The binder covers a patch on the bacterial cellobiose-specific phosphotransferase enzyme IIB component, where loops meet the ends of helices. The patch offers a serine-bearing loop with accessible backbone groups, several methionines, a phenylalanine and a few basic side chains.

Target sequence: MKKILLVCAAGMSTSMLVKRMIDHANAISLEVNISALAIAEAKGKIKNNEVDVVLLGPQVRFQKPEIEAVAQGKMPVAVIEMKDYGTMNGQAVLEFAMKLLQE

The starting design is an 80-residue minibinder that meets this surface with two helices: GEEEKEKEIKKLIKDIGDNIENIPYVIGVIINLIKDIKNVIKKGKATEKDKEEIKEKIFIIAETIMVLTELIKKLKKALQ

Modelled complex:
């Protein structure tokens, strides 16, 4: 079961997006674990190789190089487009994650 | 050195610019927040779904402002 981690600045703004991603995963019978953390907490899980893909909120795009350094190539790290993040488009964000999980 | 500081300043300016490019979408979030609040007033009550959607939109706006403020503070410090 693949683990998708969303990363936001303060951990406050992603709960509805996560719910909508889970709803879409269930609608297409896709078994995934989806969670969200603030950037400080996320680094620990990434360093410990506890997740399969990391999706950064667009507000923390500037921290992508630091997060990539923590990940050390063990999982993909990418930035969510603001148009999908700001509209809480769970389908688009889940599809983005699944593409990154495919080689 | 002085070259590292110039690279830091350039990076901060780019990072601020990238976040400024989010602003048109944040304006859309604000407009939708206003619509949500108007709908709650019209109904006379807020459902739990209404409350969650309103709170999430407030947080998106607040986190955008917070990140820009932090980047601007770093730039001001680098410029002395």
């Amino acid at each position: 079961m693949k683990k998708i981690l969303l990363v936001c600045a303060a951990g406050m703004s992603t709960s509805m997006l996560v719910k909508r991603m889970i709803d879409h995963a269930n609608a297409i019978s896709l078994e995934v674990n989806i969670s969200a953390l603030a950037i400080a907490e996320a680094k620990g899980k990434i360093k410990n190789n506890e997740v399969d893909v990391v999706l950064l909120g667009p507000q923390v795009r500037f921290q992508k190089p630091e997060i990539e350094a923590v990940a050390q190539g063990k999982m993909p790290v990418a930035v969510i487009e603001m148009k999908d993040y700001g509209t809480m488009n769970g389908q688009a964000v889940l599809e983005f994650a699944m593409k990154l999980l495919q080689e | 050195g002085e070259e590292e500081k110039e690279k830091e300043i350039k990076k901060l300016i780019k990072d601020i610019g990238d976040n400024i490019e989010n602003i048109p979408y944040v304006i859309g979030v604000i407009i939708n927040l206003i619509k949500d609040i108007k709908n709650v007033i019209k109904k006379g009550k807020a459902t739990e779904k209404d409350k969650e959607e309103i709170k999430e939109k407030i947080f998106i706006i607040a986190e955008t402002i917070m990140v820009l403020t932090e980047l601007i503070k770093k730039l001001k410090k680098a410029l002395q």

All structures and effects here are computed rather than measured, with each outcome drawn from a comparison of predicted interfaces. Every variant is built on, and compared with, the best design so far, called the parent. Substitutions always refer to the binder.

## Variant 1: N22W/M66L

N22, in the binder's first helix, rests on target M82, while M66, in the second, grazes target A9 and A10. The variant ranks lower and is set aside. It has no reliable pose. Tryptophan may be too bulky here, but the two effects cannot be separated.

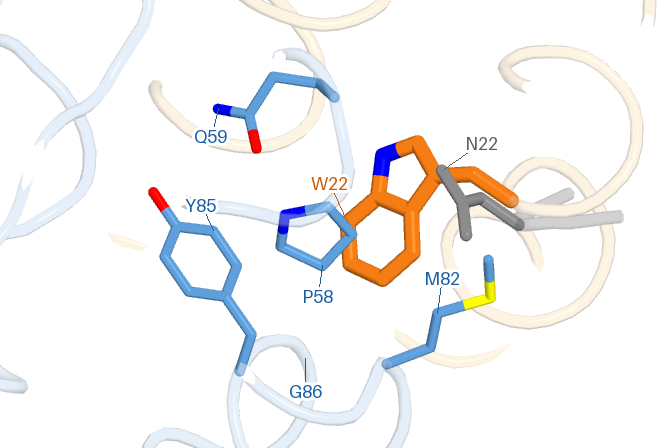
N22W near target P58, Q59 and M82, with the old side chain gray, the new one orange and target residues blue. The close-ups each come from a single predicted structure, whose polar contacts are dashed; a bond that most other predictions lack is treated as absent in the text.

## Variant 2: E56D/E70M

In the second helix, E56 lies against target residues S13 to M16 and M88, hydrogen-bonding to the backbone of T14, S15 and M16 and to the S15 side chain. Binder E70 has no lasting contact. The pair comes out ahead in the prediction and becomes the parent. D56 keeps those bonds except the one to target T14, and M70 settles on target F62. A more compact acid or a new hydrophobic contact could explain the gain.

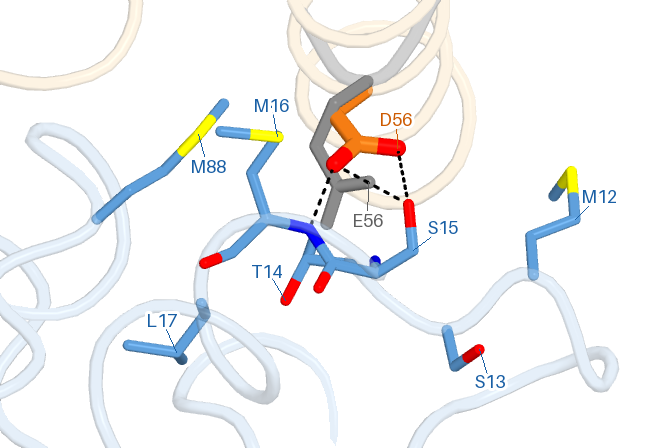
E56D beside target T14, S15 and M16.

## Variant 3: D18E

D18, in the first helix, sits against target R61. Lengthening it leaves the ranking about level, so the parent stays. E18 meets the same arginine, suggesting that either acid has enough reach.

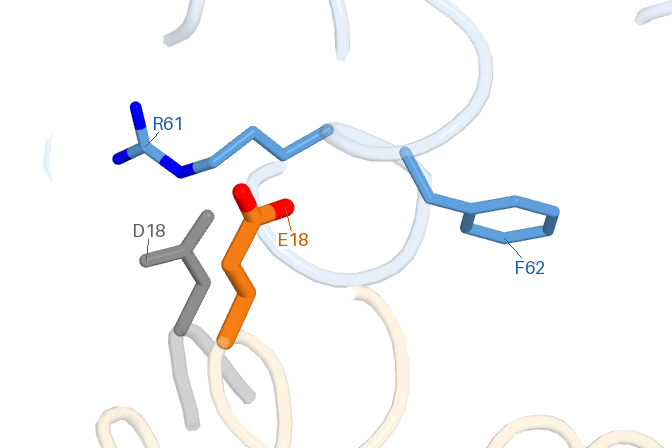
D18E with target R61 and F62.

## Variant 4: E63W

E63, in the second helix, touches A9 in the target's loop. With tryptophan there, the design ranks far lower and is dropped. No dependable pose emerges, perhaps because a large ring cannot stand in for a carboxylate beside the loop backbone.

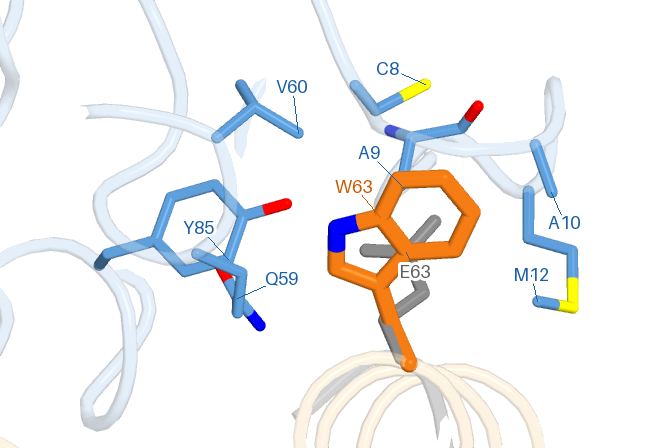
E63W laid onto the parent's pose, near target A9, A10 and M12.

## Variant 5: D18Y/K57Y

Binder D18 contacts target R61, and K57, in the second helix, just brushes target M88. The variant roughly ties with the parent, which is retained. Y18 lies on the arginine and Y57 on the methionine. Both sites appear to accept a ring, although opposing effects could be cancelling.

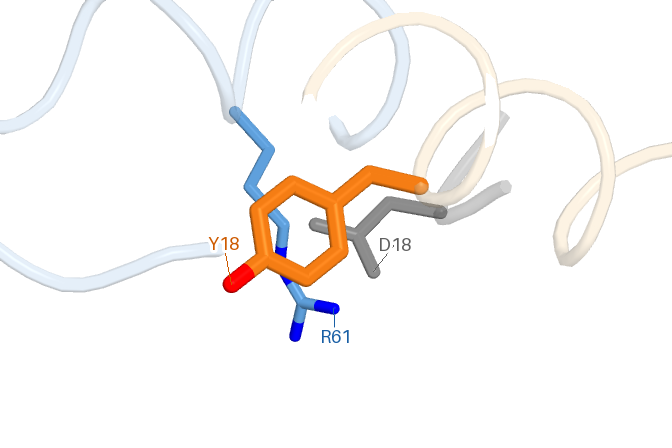
D18Y next to target R61.

## Variant 6: E63I

Isoleucine replaces the glutamate next to target A9. This variant comes out far behind in the prediction and cannot be placed with confidence. Since hydrophobic residues of quite different sizes both fare badly, the loss of the acid is a likelier cause than bulk alone.

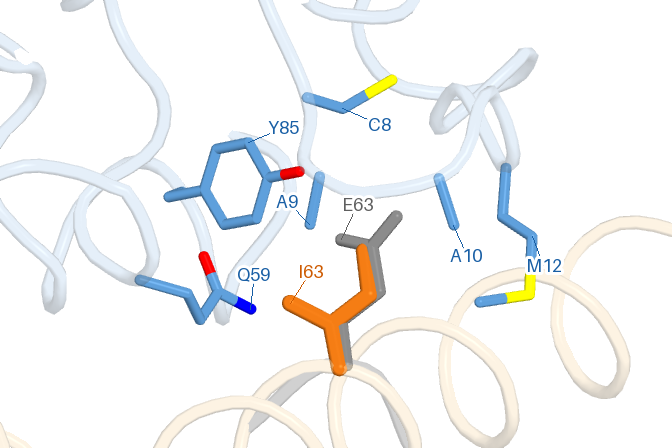
E63I overlaid on the parent's pose, beside target A9, A10 and M12.

## Variant 7: V67Y

V67, in the second helix, nestles against target Q59 and F62. Tyrosine ranks far lower, and valine stays. The pose becomes uncertain, plausibly because a space suited to valine has no room for an aromatic ring.

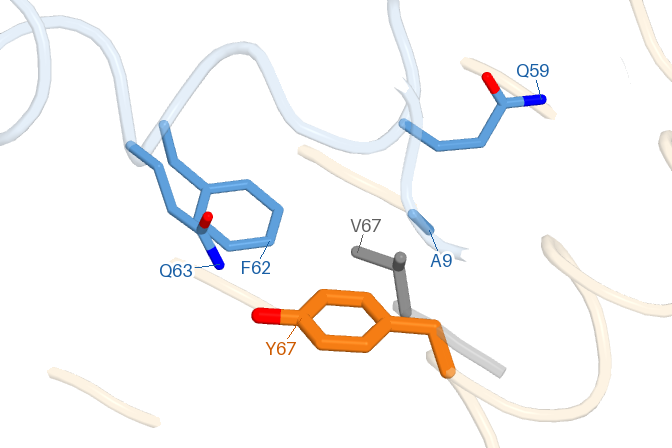
V67Y among target A9, Q59 and F62.

## Variant 8: K11R

K11, in the first helix, only skims target F62. The variant ranks higher and is carried forward. R11 itself makes no steady contact, so its own interactions do not explain the gain. Elsewhere, binder K49 now meets target M16, and binder K55 hydrogen-bonds to target S15 and the M12 backbone, while binder E52 and D56 give up their bonds to that serine's side chain.

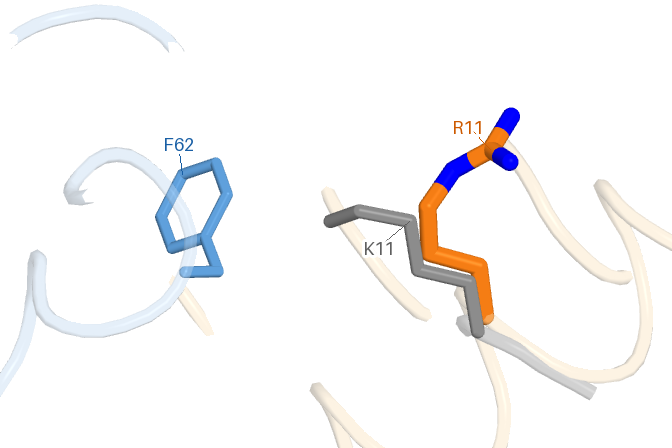
K11R and target F62.

## Variant 9: D15Y

D15, a turn further along the first helix, leans on target F62. The tyrosine variant comes out behind and is not kept. Y15 still touches the phenylalanine, but the recently gained contacts of binder K49 and K55 disappear. The larger residue may shift how the whole binder sits.

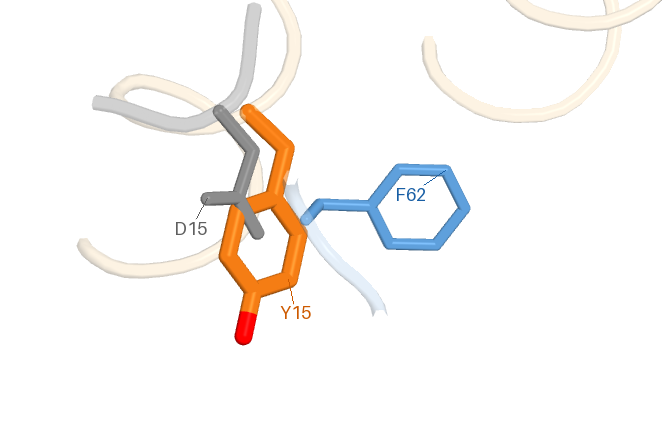
D15Y beside target F62.

## Variant 10: D56Y

Binder D56 touches target S13, S15, M16 and M88 and hydrogen-bonds to the backbone of S15 and M16. Replacing it ranks lower, so aspartate remains. Y56 bonds to the backbone of target Y85 instead, and binder K49 and K55 lose their contacts. Backbone NH groups at the start of a helix, where target S15 and M16 lie, generally welcome a carboxylate, which tyrosine probably cannot mimic.

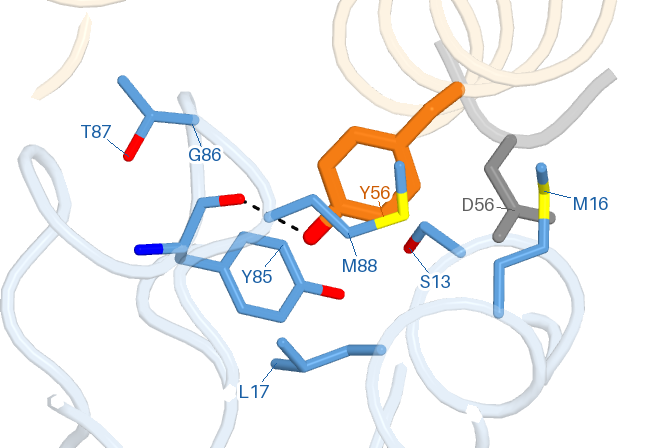
D56Y among target S13, M16, Y85 and M88.

## Variant 11: T64Q

T64, in the second helix, hydrogen-bonds to target Q59. The ranking is essentially unchanged, and the parent stands. Q64 touches that residue without the bond. Binder D56 and E63 gain bonds to target S15 and Y85, respectively, while binder K55 loses its own, so the changes may balance out.

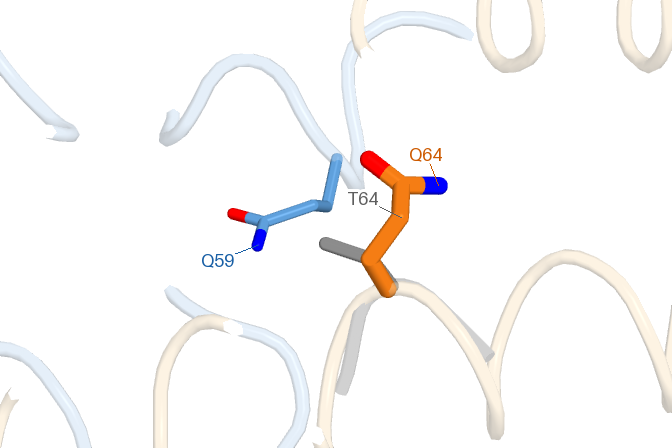
T64Q next to target Q59.

## Variant 12: D15M

Methionine takes the place of the aspartate resting on target F62. The design falls far behind in the prediction, with no trustworthy pose. Together with D15Y, this suggests that the position prefers a short or acidic side chain despite its aromatic neighbor.

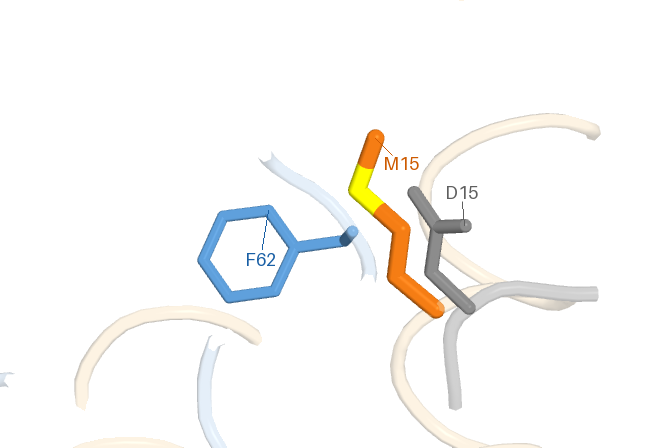
D15M with target F62.

## Variant 13: E53D

E53, in the second helix, forms a salt bridge with target R20 and lies along target M16. The shorter acid ranks far lower and is discarded. No pose is well supported. Because the charge is unchanged, the likely problem is reach to the arginine, although aspartate also tends to destabilize helices.

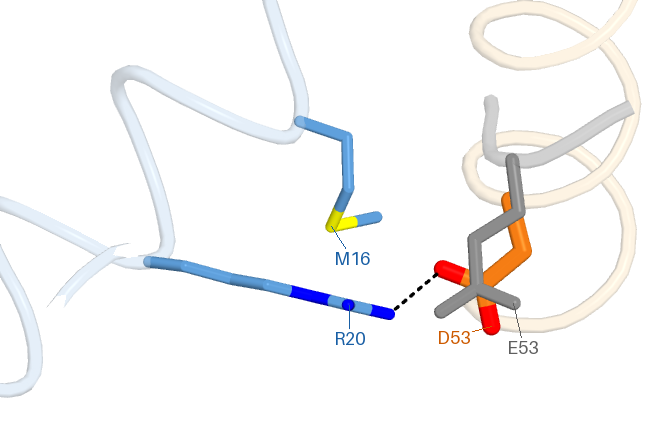
E53D near target M16 and R20.

## Variant 14: L71V

L71, late in the second helix, presses on target F62. Valine comes out far behind, leaving the parent in place. The complex is no longer confidently predicted. A shorter, beta-branched side chain may both fall short of the ring and suit the helix less well.

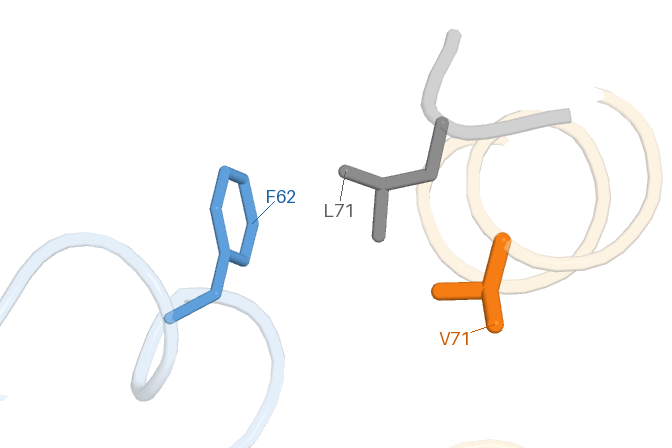
L71V beside target F62.

## Variant 15: N22E/L71M

Binder N22 contacts target M82, and binder L71 contacts target F62. Changing both ranks far lower and yields no reliable pose. Each position has appeared in an earlier losing variant, but this result cannot be assigned to either substitution alone.

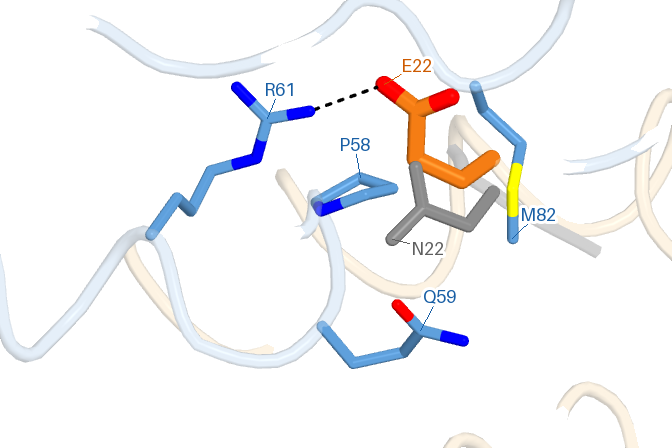
N22E among target P58, Q59, R61 and M82.

## Variant 16: K49S

K49, early in the second helix, lies against target M16. Serine comes out ahead in the prediction and joins the parent. S49 hardly reaches the methionine, while binder E53 and K57 gain contact with target M88. Trimming a long side chain at the rim may let its neighbors settle closer, and losing a positive charge near target R20 could also help.

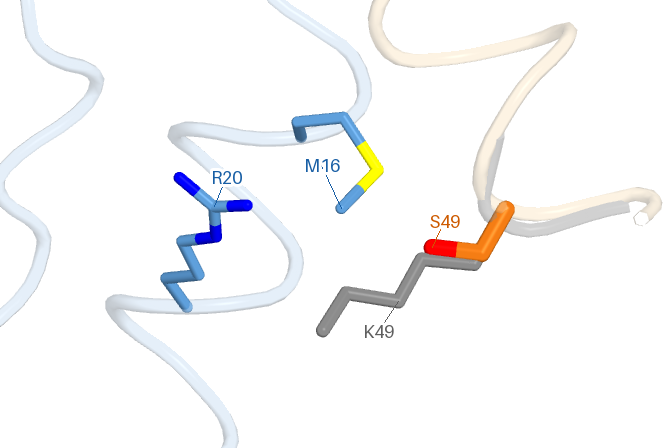
K49S with target M16 and R20.

## Variant 17: D56E

Binder D56 now touches target S13 and S15 and bonds to the backbone of S15 and M16. Restoring the original glutamate ranks far lower, so aspartate is kept. E56 touches more of the target, adding bonds to its L17 backbone and S15 side chain, but binder K55 loses its bonds and binder E52 leaves target S15. The longer acid may displace these neighbors. This supports aspartate in the present parent, and shows that a residue can gain contacts while the design loses ground.

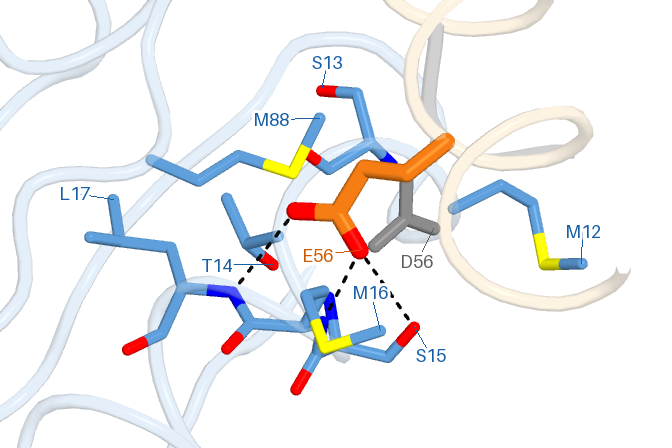
D56E beside target S15, M16 and L17.

## Variant 18: D56E/E63A

Binder D56 holds the backbone of target S15 and M16. Binder E63 by now touches target A9 and A10, with hydrogen bonds to the A10 backbone and to S13. The double substitution comes out far behind and has no dependable pose. D56E alone is already very costly, so alanine's share is unclear, though it cannot make the glutamate's side-chain bonds.

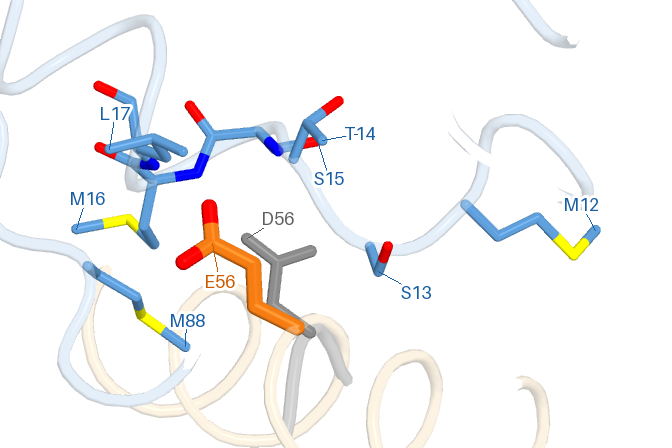
D56E laid onto the parent's pose, near target S13, S15 and M16.

## Variant 19: N19Q

N19, in the first helix, makes only glancing contact with target P58, Q59 and F62. Glutamine ranks higher and is adopted. Q19 rests on target Q59 and hydrogen-bonds to its backbone. The extra methylene probably brings the amide within bonding distance.

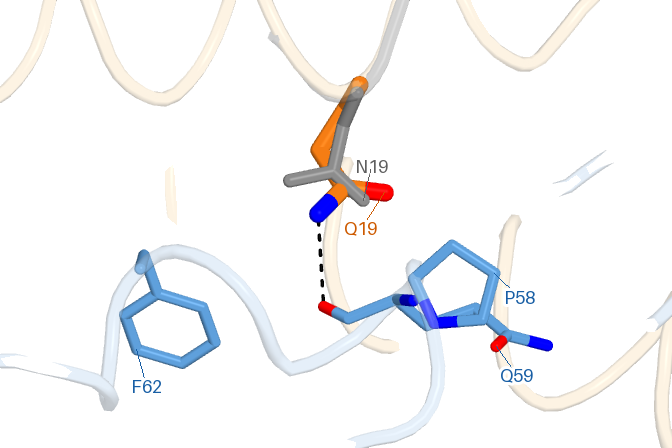
N19Q among target P58, Q59 and F62.

## The final design

The best design carries K11R/N19Q/K49S/D56/M70 side chains from the retained variants, making its full set of substitutions K11R/N19Q/K49S/E56D/E70M. It ranks far higher than the start, and its interface is predicted with confidence.

Final sequence: GEEEKEKEIKRLIKDIGDQIENIPYVIGVIINLIKDIKNVIKKGKATESDKEEIKDKIFIIAETIMVLTMLIKKLKKALQ

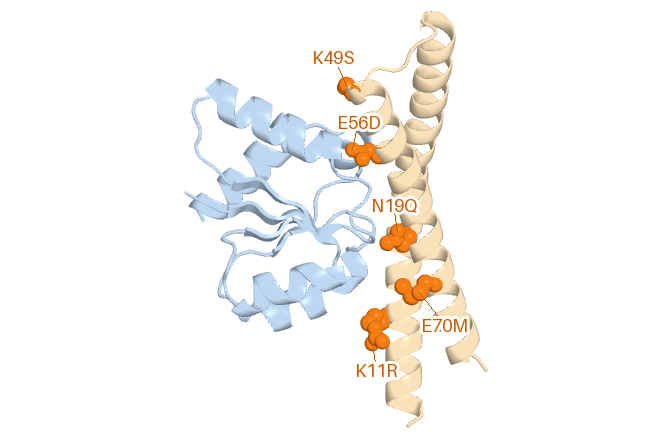
The final complex, with the target pale blue, the binder pale orange and side chains that differ from the start as orange spheres.

## What this target wants from a binder

Around the target's loop and the helix that follows it, the predictions favor acids of well-matched length. Aspartate at binder position 56 meets the backbone of target S15 and M16, glutamate at 63 bonds to target A10 and S13, and glutamate at 53 reaches target R20. Binder K55 adds hydrogen bonds alongside them, and the small serine is preferred to lysine at 49.

Around target F62, the favored design places hydrophobic V67, M70 and L71, with aspartate retained at 15. Glutamine at binder position 19 has the reach for the backbone of target Q59. Positions 18, 57 and 64 seem tolerant of the substitutions tried, and arginine is favored at 11 without a direct contact to explain it.

The predictions argue against replacing the binder's acids at 15, 56 or 63 with hydrophobic or aromatic residues, putting a large ring at 67, shortening 53 or 71, and lengthening 56. On this surface, even a single methylene can change the predicted fit greatly.